User: This site on a Winogradskyella histidine kinase is mostly β-strand, with greasy side chains lying among polar and charged ones. How can a helical minibinder suit both?

Target: MAHLKNSGVIAKNGLLPAVEKLAKNASGINGLEFEVQSFGLDQRLDNSLEISIFRIIQELVTNIIKHAKATQGTIHITNHSDNLNIMVEDNGVGFNPKQLSKTKPGMGITSIDKRVESLDGKFTIESEISKGTTVIIDLPL

Starting minibinder: MSEEDKKELEFQEYLFKKYVKIYRIKNGLGYDENGKKLKNITKEQLEEVYKEHFSYLKDKPEISKELLKRVAEEEFQ

Predicted structure:
């Protein structure tokens, strides 16, 4: 039922309203505040792509809620004609990227990376202990 | 420049600085323990980062030119 409601929102209103609702629902959990900014999303993307992107963002937000102990999160989505850029950032506990498999079990980073790869995208992660985590996704359009 | 373009430039600048930081660490130009840049990035290297990650801005030359100017000023001061 919840996934049908989200798919219906995306189908009718596009990706941005769904992401804004996700961020609003995540805000206030353990003192976390989310901000969403976007550029160029007044033009619709392919619906299946919008759903795929939403699920990636949802999993990243879930990771922040469960693991980051953050007080701030940001989601930026920029649509240019031949590229979609997504940045999800938090100010939480971070991790050492060289010890990824030991540091953040259960975060699904490999799963997210594979989903991005299946969209012919590039997944970049920057993190530092006590400084937070930034995920940058570039998708060709 | 429109107000929306100014907001986009602000984000693109933040994103570009993130990619420059990643490039510096990956290519041995990193930072010392106090966060000071260990080596200067060259103009050619900065343009390489831009070409790799921001070529989609080719249709917005006002943003592109100002973005390169701002990041170069920060890197070369």

Advisor: We can compare each candidate with the best design so far. Mutated residues are the binder's, and their partners are the target's. All structures and binding effects are computed and would need experimental confirmation.

User: On helix 1, Q12 grazes T78 and H80, L15 and Y19 pack against I136, and Y19 hydrogen-bonds to D138. How does Q12S/L15F/Y19G change affinity?

Advisor: Predicted affinity falls sharply, with no reliable pose. Glycine removes the ring and can destabilize a helix, but the mutations can't be judged separately.

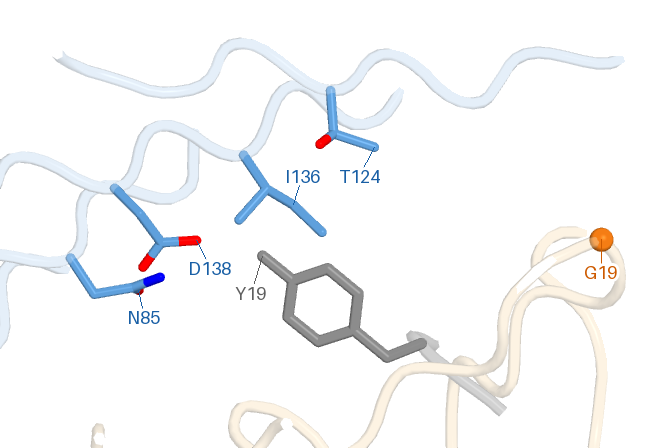
Y19G laid onto the earlier pose near T124, I136 and D138, with old side chains gray, new ones orange and target residues blue. In every panel, a dashed line is a polar contact in that particular model; a bond that most other predictions lack is treated as absent in the text.

User: F11 contacts H76 and M87, Y19 bonds to D138, and helix 2's D59 brushes S81. Does F11M/Y19F/D59G improve or worsen binding?

Advisor: It is predicted to worsen it, leaving placement uncertain. Losing the binder's F11 ring or Y19 hydroxyl could contribute.

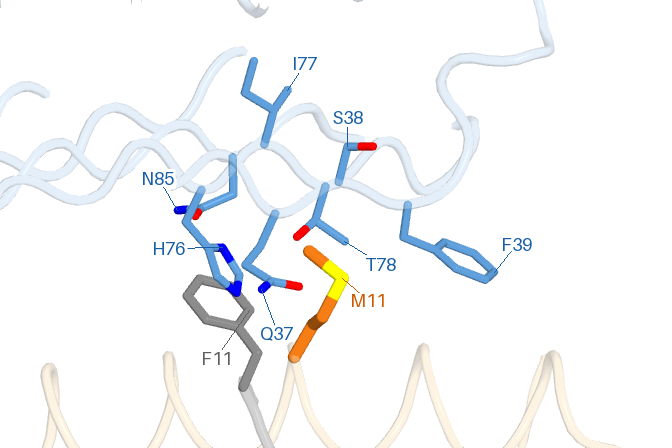
F11M near target F39, H76 and T78.

User: Y14 touches M87 and bonds to E89, Y19 covers I136, and K21 salt-bridges E126. Is binding preserved in Y14L/Y19S/K21Y?

Advisor: No, it's greatly reduced in the prediction. Without a dependable pose, I can only suspect the combined loss of packing and polar pairing.

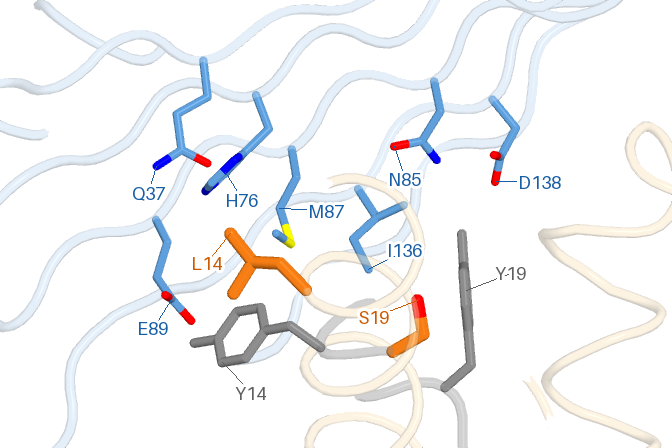
Y14L/Y19S near target M87, E89, I136 and D138.

User: F11 rests on H76 and M87, Y19 on I136, and helix 2's Y56 on H80 and N83. Which way would F11I/Y19H/Y56A move binding?

Advisor: Far downward, by prediction, with no settled pose. Shrinking these aromatics probably removes too much contact surface.

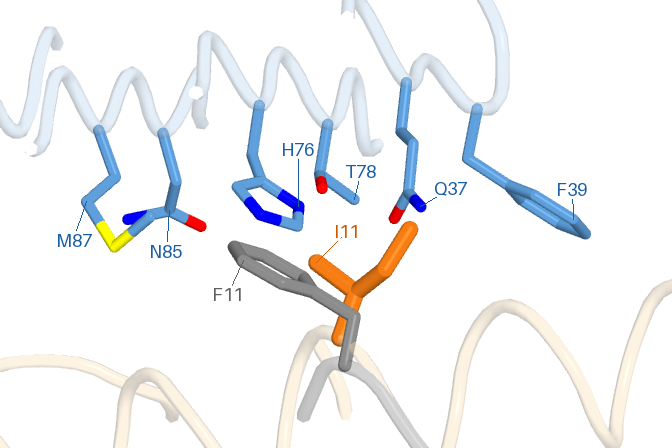
F11I near target F39, H76 and M87.

User: E8 packs against F39 and bonds to H80, while K18 pairs with E89 and E126 and bonds to T134. How does E8V/K18Q change affinity?

Advisor: It probably lowers it greatly, and no convincing pose emerges. Valine's side chain can't hydrogen-bond, and glutamine lacks lysine's charge.

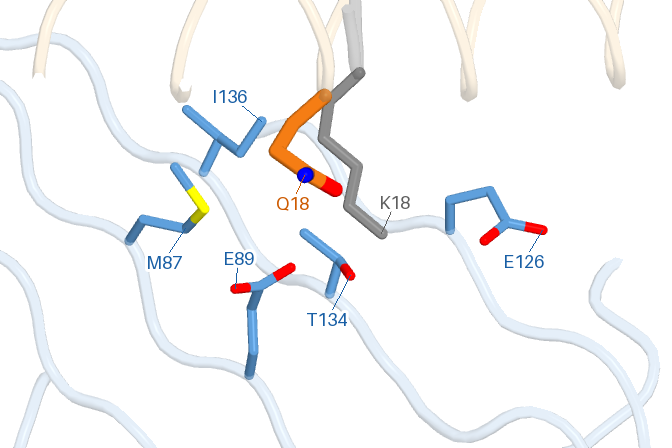
K18Q near target E89, E126 and T134.

User: E4 leans on F39. Does E4R improve or worsen binding?

Advisor: Neither; it looks neutral in the model. The arginine only skims target F39 and G40 and finds no salt bridge.

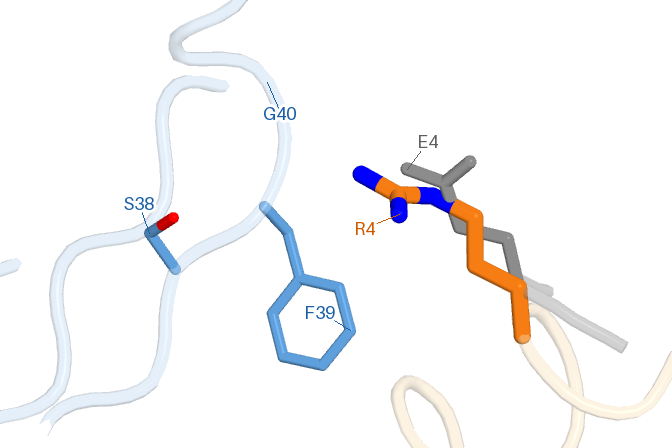
E4R near target F39 and G40.

User: Y14 packs against M87 and E89, hydrogen-bonding to the latter. Is binding preserved in Y14I?

Advisor: No, predicted binding drops and the pose becomes uncertain. Isoleucine's shorter reach and missing hydroxyl may matter here.

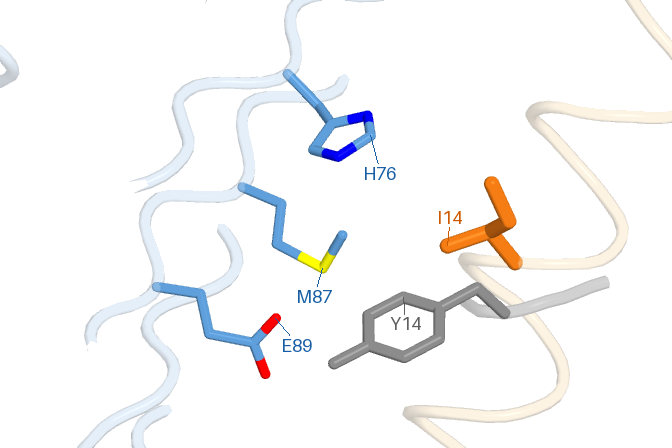
Y14I near target H76, M87 and E89.

User: F11 lies against H76 and M87, and L15 against I136. Which way would F11W/L15S move binding?

Advisor: Downward, as modelled. Tryptophan reaches target Q37, F39 and H76, but serine hardly touches anything, and contacts around target H80 and D82 disappear. Either mutation might unsettle the fit.

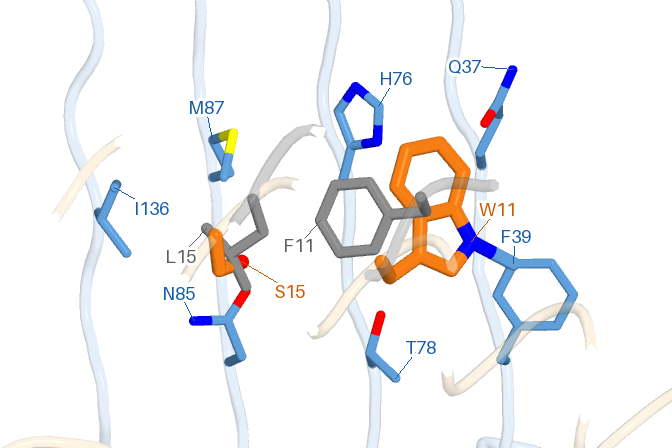
F11W/L15S near target F39, H76, M87 and I136.

User: K6 has no lasting target contact. How does K6E change affinity?

Advisor: It probably leaves it unchanged. Glutamate finds no steady partner either.

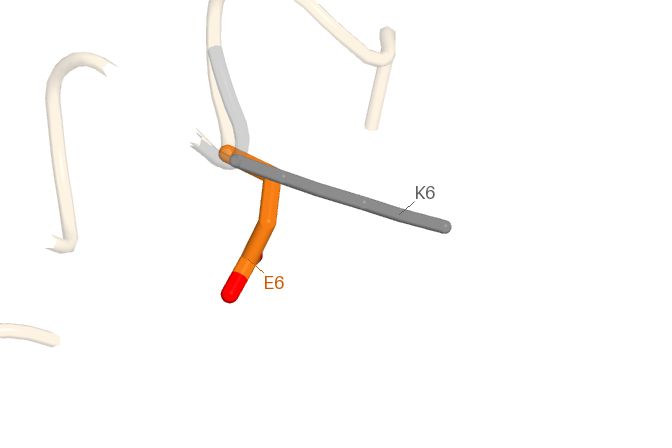
K6E, with no target residue close enough to draw.

User: Y19 contacts I136 and D138, and Y56 contacts H80 and N83. Does Y19L/Y56F improve or worsen binding?

Advisor: The prediction worsens. Leucine keeps target I136 and phenylalanine keeps H80, but they lose D138 and N83 respectively. Binder H53 bonds to D138 instead, apparently without compensating.

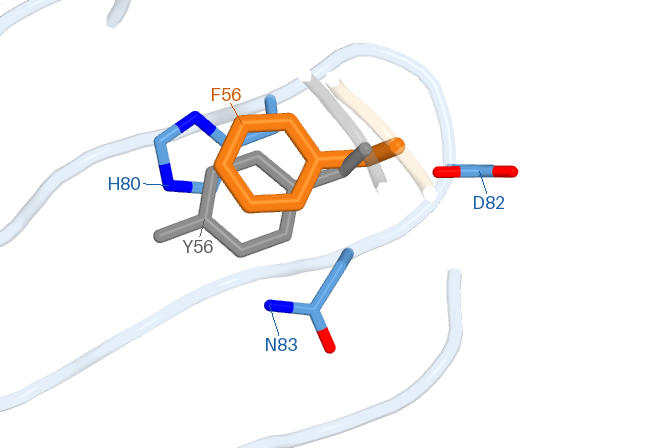
Y56F near target H80, D82 and N83.

User: Y14 engages M87 and E89, while D59 just brushes S81. Is binding preserved in Y14I/D59K?

Advisor: Preserved and improved, by prediction, making this the best design so far. Isoleucine only grazes target H76 and M87, while lysine salt-bridges target D82. Since Y14I alone fared worse, the gain probably comes from D59K replacing a like charge with an opposite one.

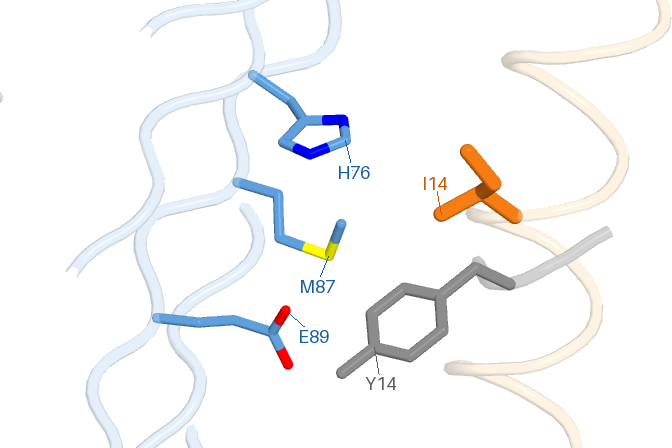
Y14I near target H76, M87 and E89.

User: Now Q12 bonds to H80, and K18 packs against M87 and pairs with E89. Which way would Q12Y/K18M move binding?

Advisor: Steeply downward in the model, with no trustworthy pose. Methionine can't form the salt bridge, and tyrosine may crowd target H80.

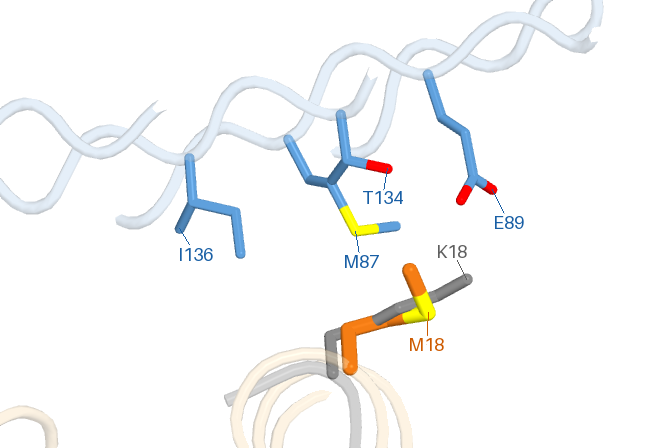
K18M near target M87 and E89.

User: E4 still leans on F39. How does E4R change affinity in this background?

Advisor: It probably raises it, and is carried forward. Arginine now packs against target F39 and salt-bridges D42. Its earlier neutrality suggests the benefit depends on the rest of the binder.

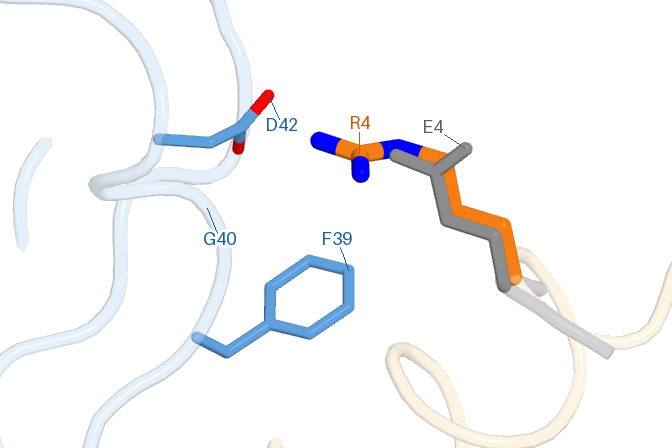
E4R near target F39 and D42.

User: Q12 bonds to H80, and Y56 sits against H80 and N83. Does Q12A/Y56F improve or worsen binding?

Advisor: Neither is predicted, so it isn't kept. Alanine scarcely reaches target H80, while phenylalanine retains the packing. That hints that Y19L drove the Y19L/Y56F loss, though the backgrounds differ.

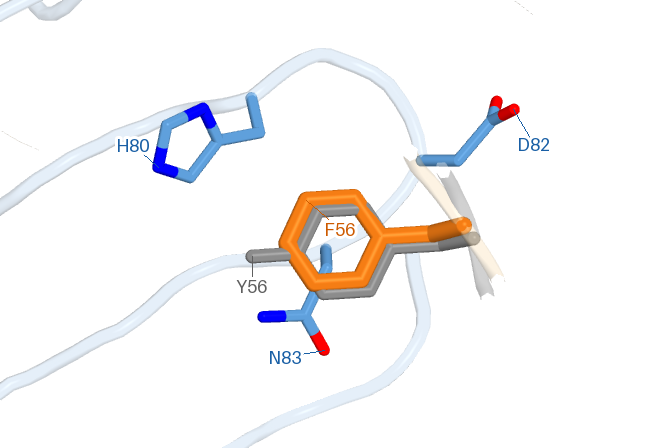
Y56F near target H80 and N83.

User: Q12 bonds to H80, L15 contacts N85 and I136, and helix 1's I25 touches E126. Is binding preserved in Q12A/L15T/I25K?

Advisor: Predicted binding improves, and all three mutations carry forward. Alanine grazes target H80, threonine packs against N85 and M87, and lysine salt-bridges E126 and E128. Matching that acidic patch plausibly helps, but no mutation is isolated.

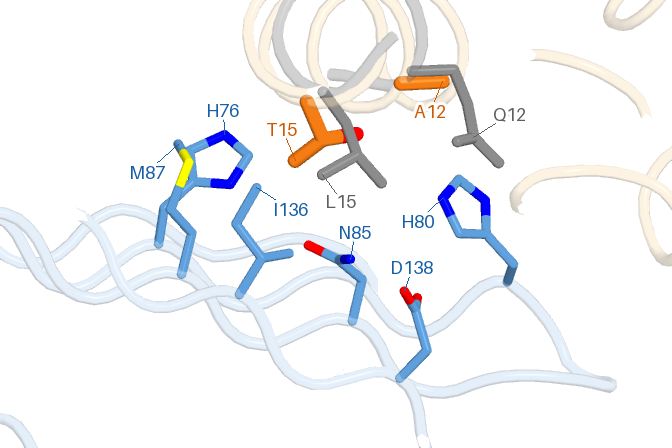
L15T/Q12A near target H80, N85 and M87.

User: R4, K7 and E8 all touch F39, with R4 also pairing with D42 and E8 bonding to H80. Which way would R4H/K7H/E8D move binding?

Advisor: Far downward, as computed. All still touch target F39, but the D42 bridge goes, and binder F11 loses Q37, S38 and H76. The shorter side chains may seat the helix less well.

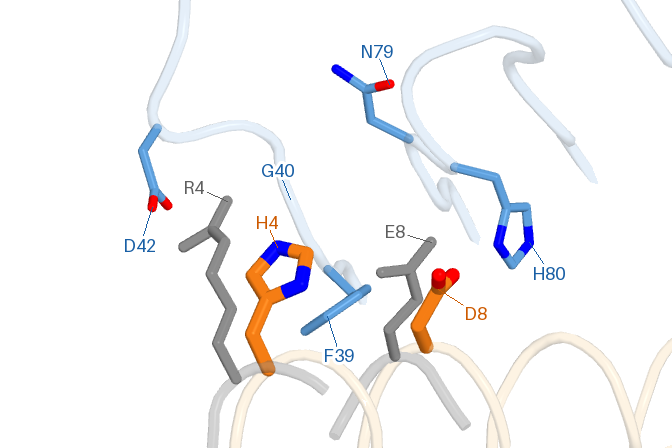
E8D/R4H near target F39, D42 and H80.

User: E8 contacts F39 and H80, F11 spans Q37 to F39, H76 and T78, and helix 2's E52 pairs with K122. How does E8D/F11L/E52D change affinity?

Advisor: It probably lowers it. Binder D8 keeps only its H80 bond, L11 covers just F39 and T78, and D52 hardly reaches K122. Binder R4 also leaves target D42. Again, reach seems to matter.

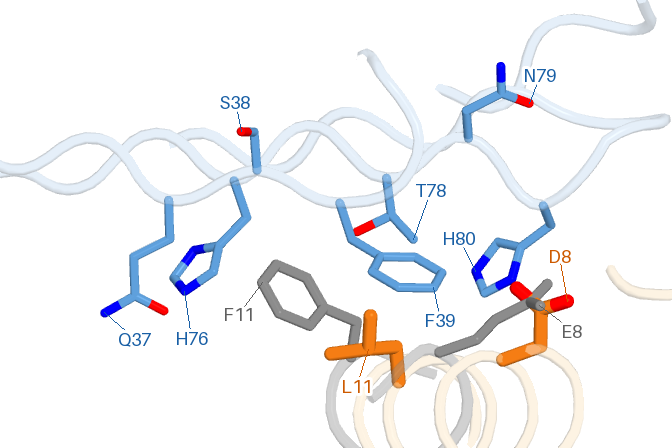
F11L/E8D near target F39, H76, T78 and H80.

User: E52 salt-bridges K122. Does E52V improve or worsen binding?

Advisor: It looks neutral in the prediction and isn't kept. A backbone hydrogen bond to target K122 replaces the bridge, which therefore seems dispensable.

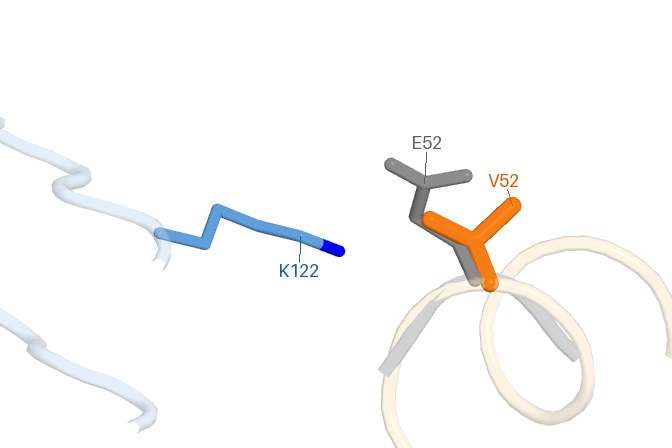
E52V beside target K122.

User: Which design is best overall?

Advisor: The one carrying E4R/Q12A/Y14I/L15T/I25K/D59K, predicted to bind far better than the start, with a confidently modelled interface.

Final sequence: MSERDKKELEFAEITFKKYVKIYRKKNGLGYDENGKKLKNITKEQLEEVYKEHFSYLKKKPEISKELLKRVAEEEFQ

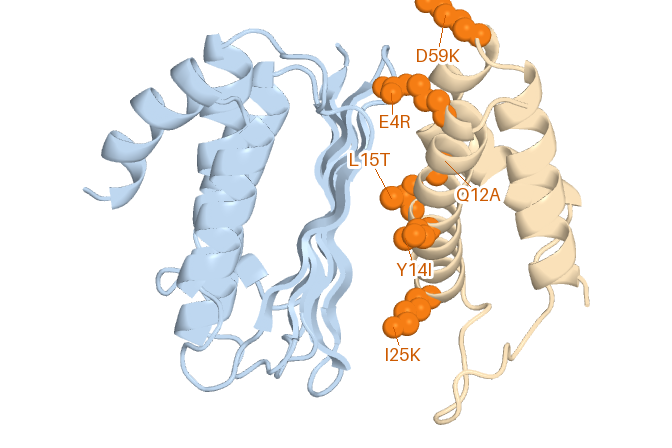
The final complex, with the target pale blue, the binder pale orange and side chains differing from the start as orange spheres.

User: What does this target want from a binder?

Advisor: The predictions favor aromatic packing flanked by long positive side chains. Binder F11 covers the strands around target F39 and H76, Y19 packs against T124 and I136 while bonding to D138, and a ring at binder 56 meets target H80 and N83. Binder R4, K18, K25 and K59 answer target D42, E89, E126/E128 and D82, respectively, and binder E8 reaches target F39 and H80.

Binder positions 6 and 52 look tolerant, and 12 accepts alanine. The predictions argue against replacing F11 or Y19, neutralizing K18 or shortening E8, though those changes always came with other mutations, so individual blame remains uncertain.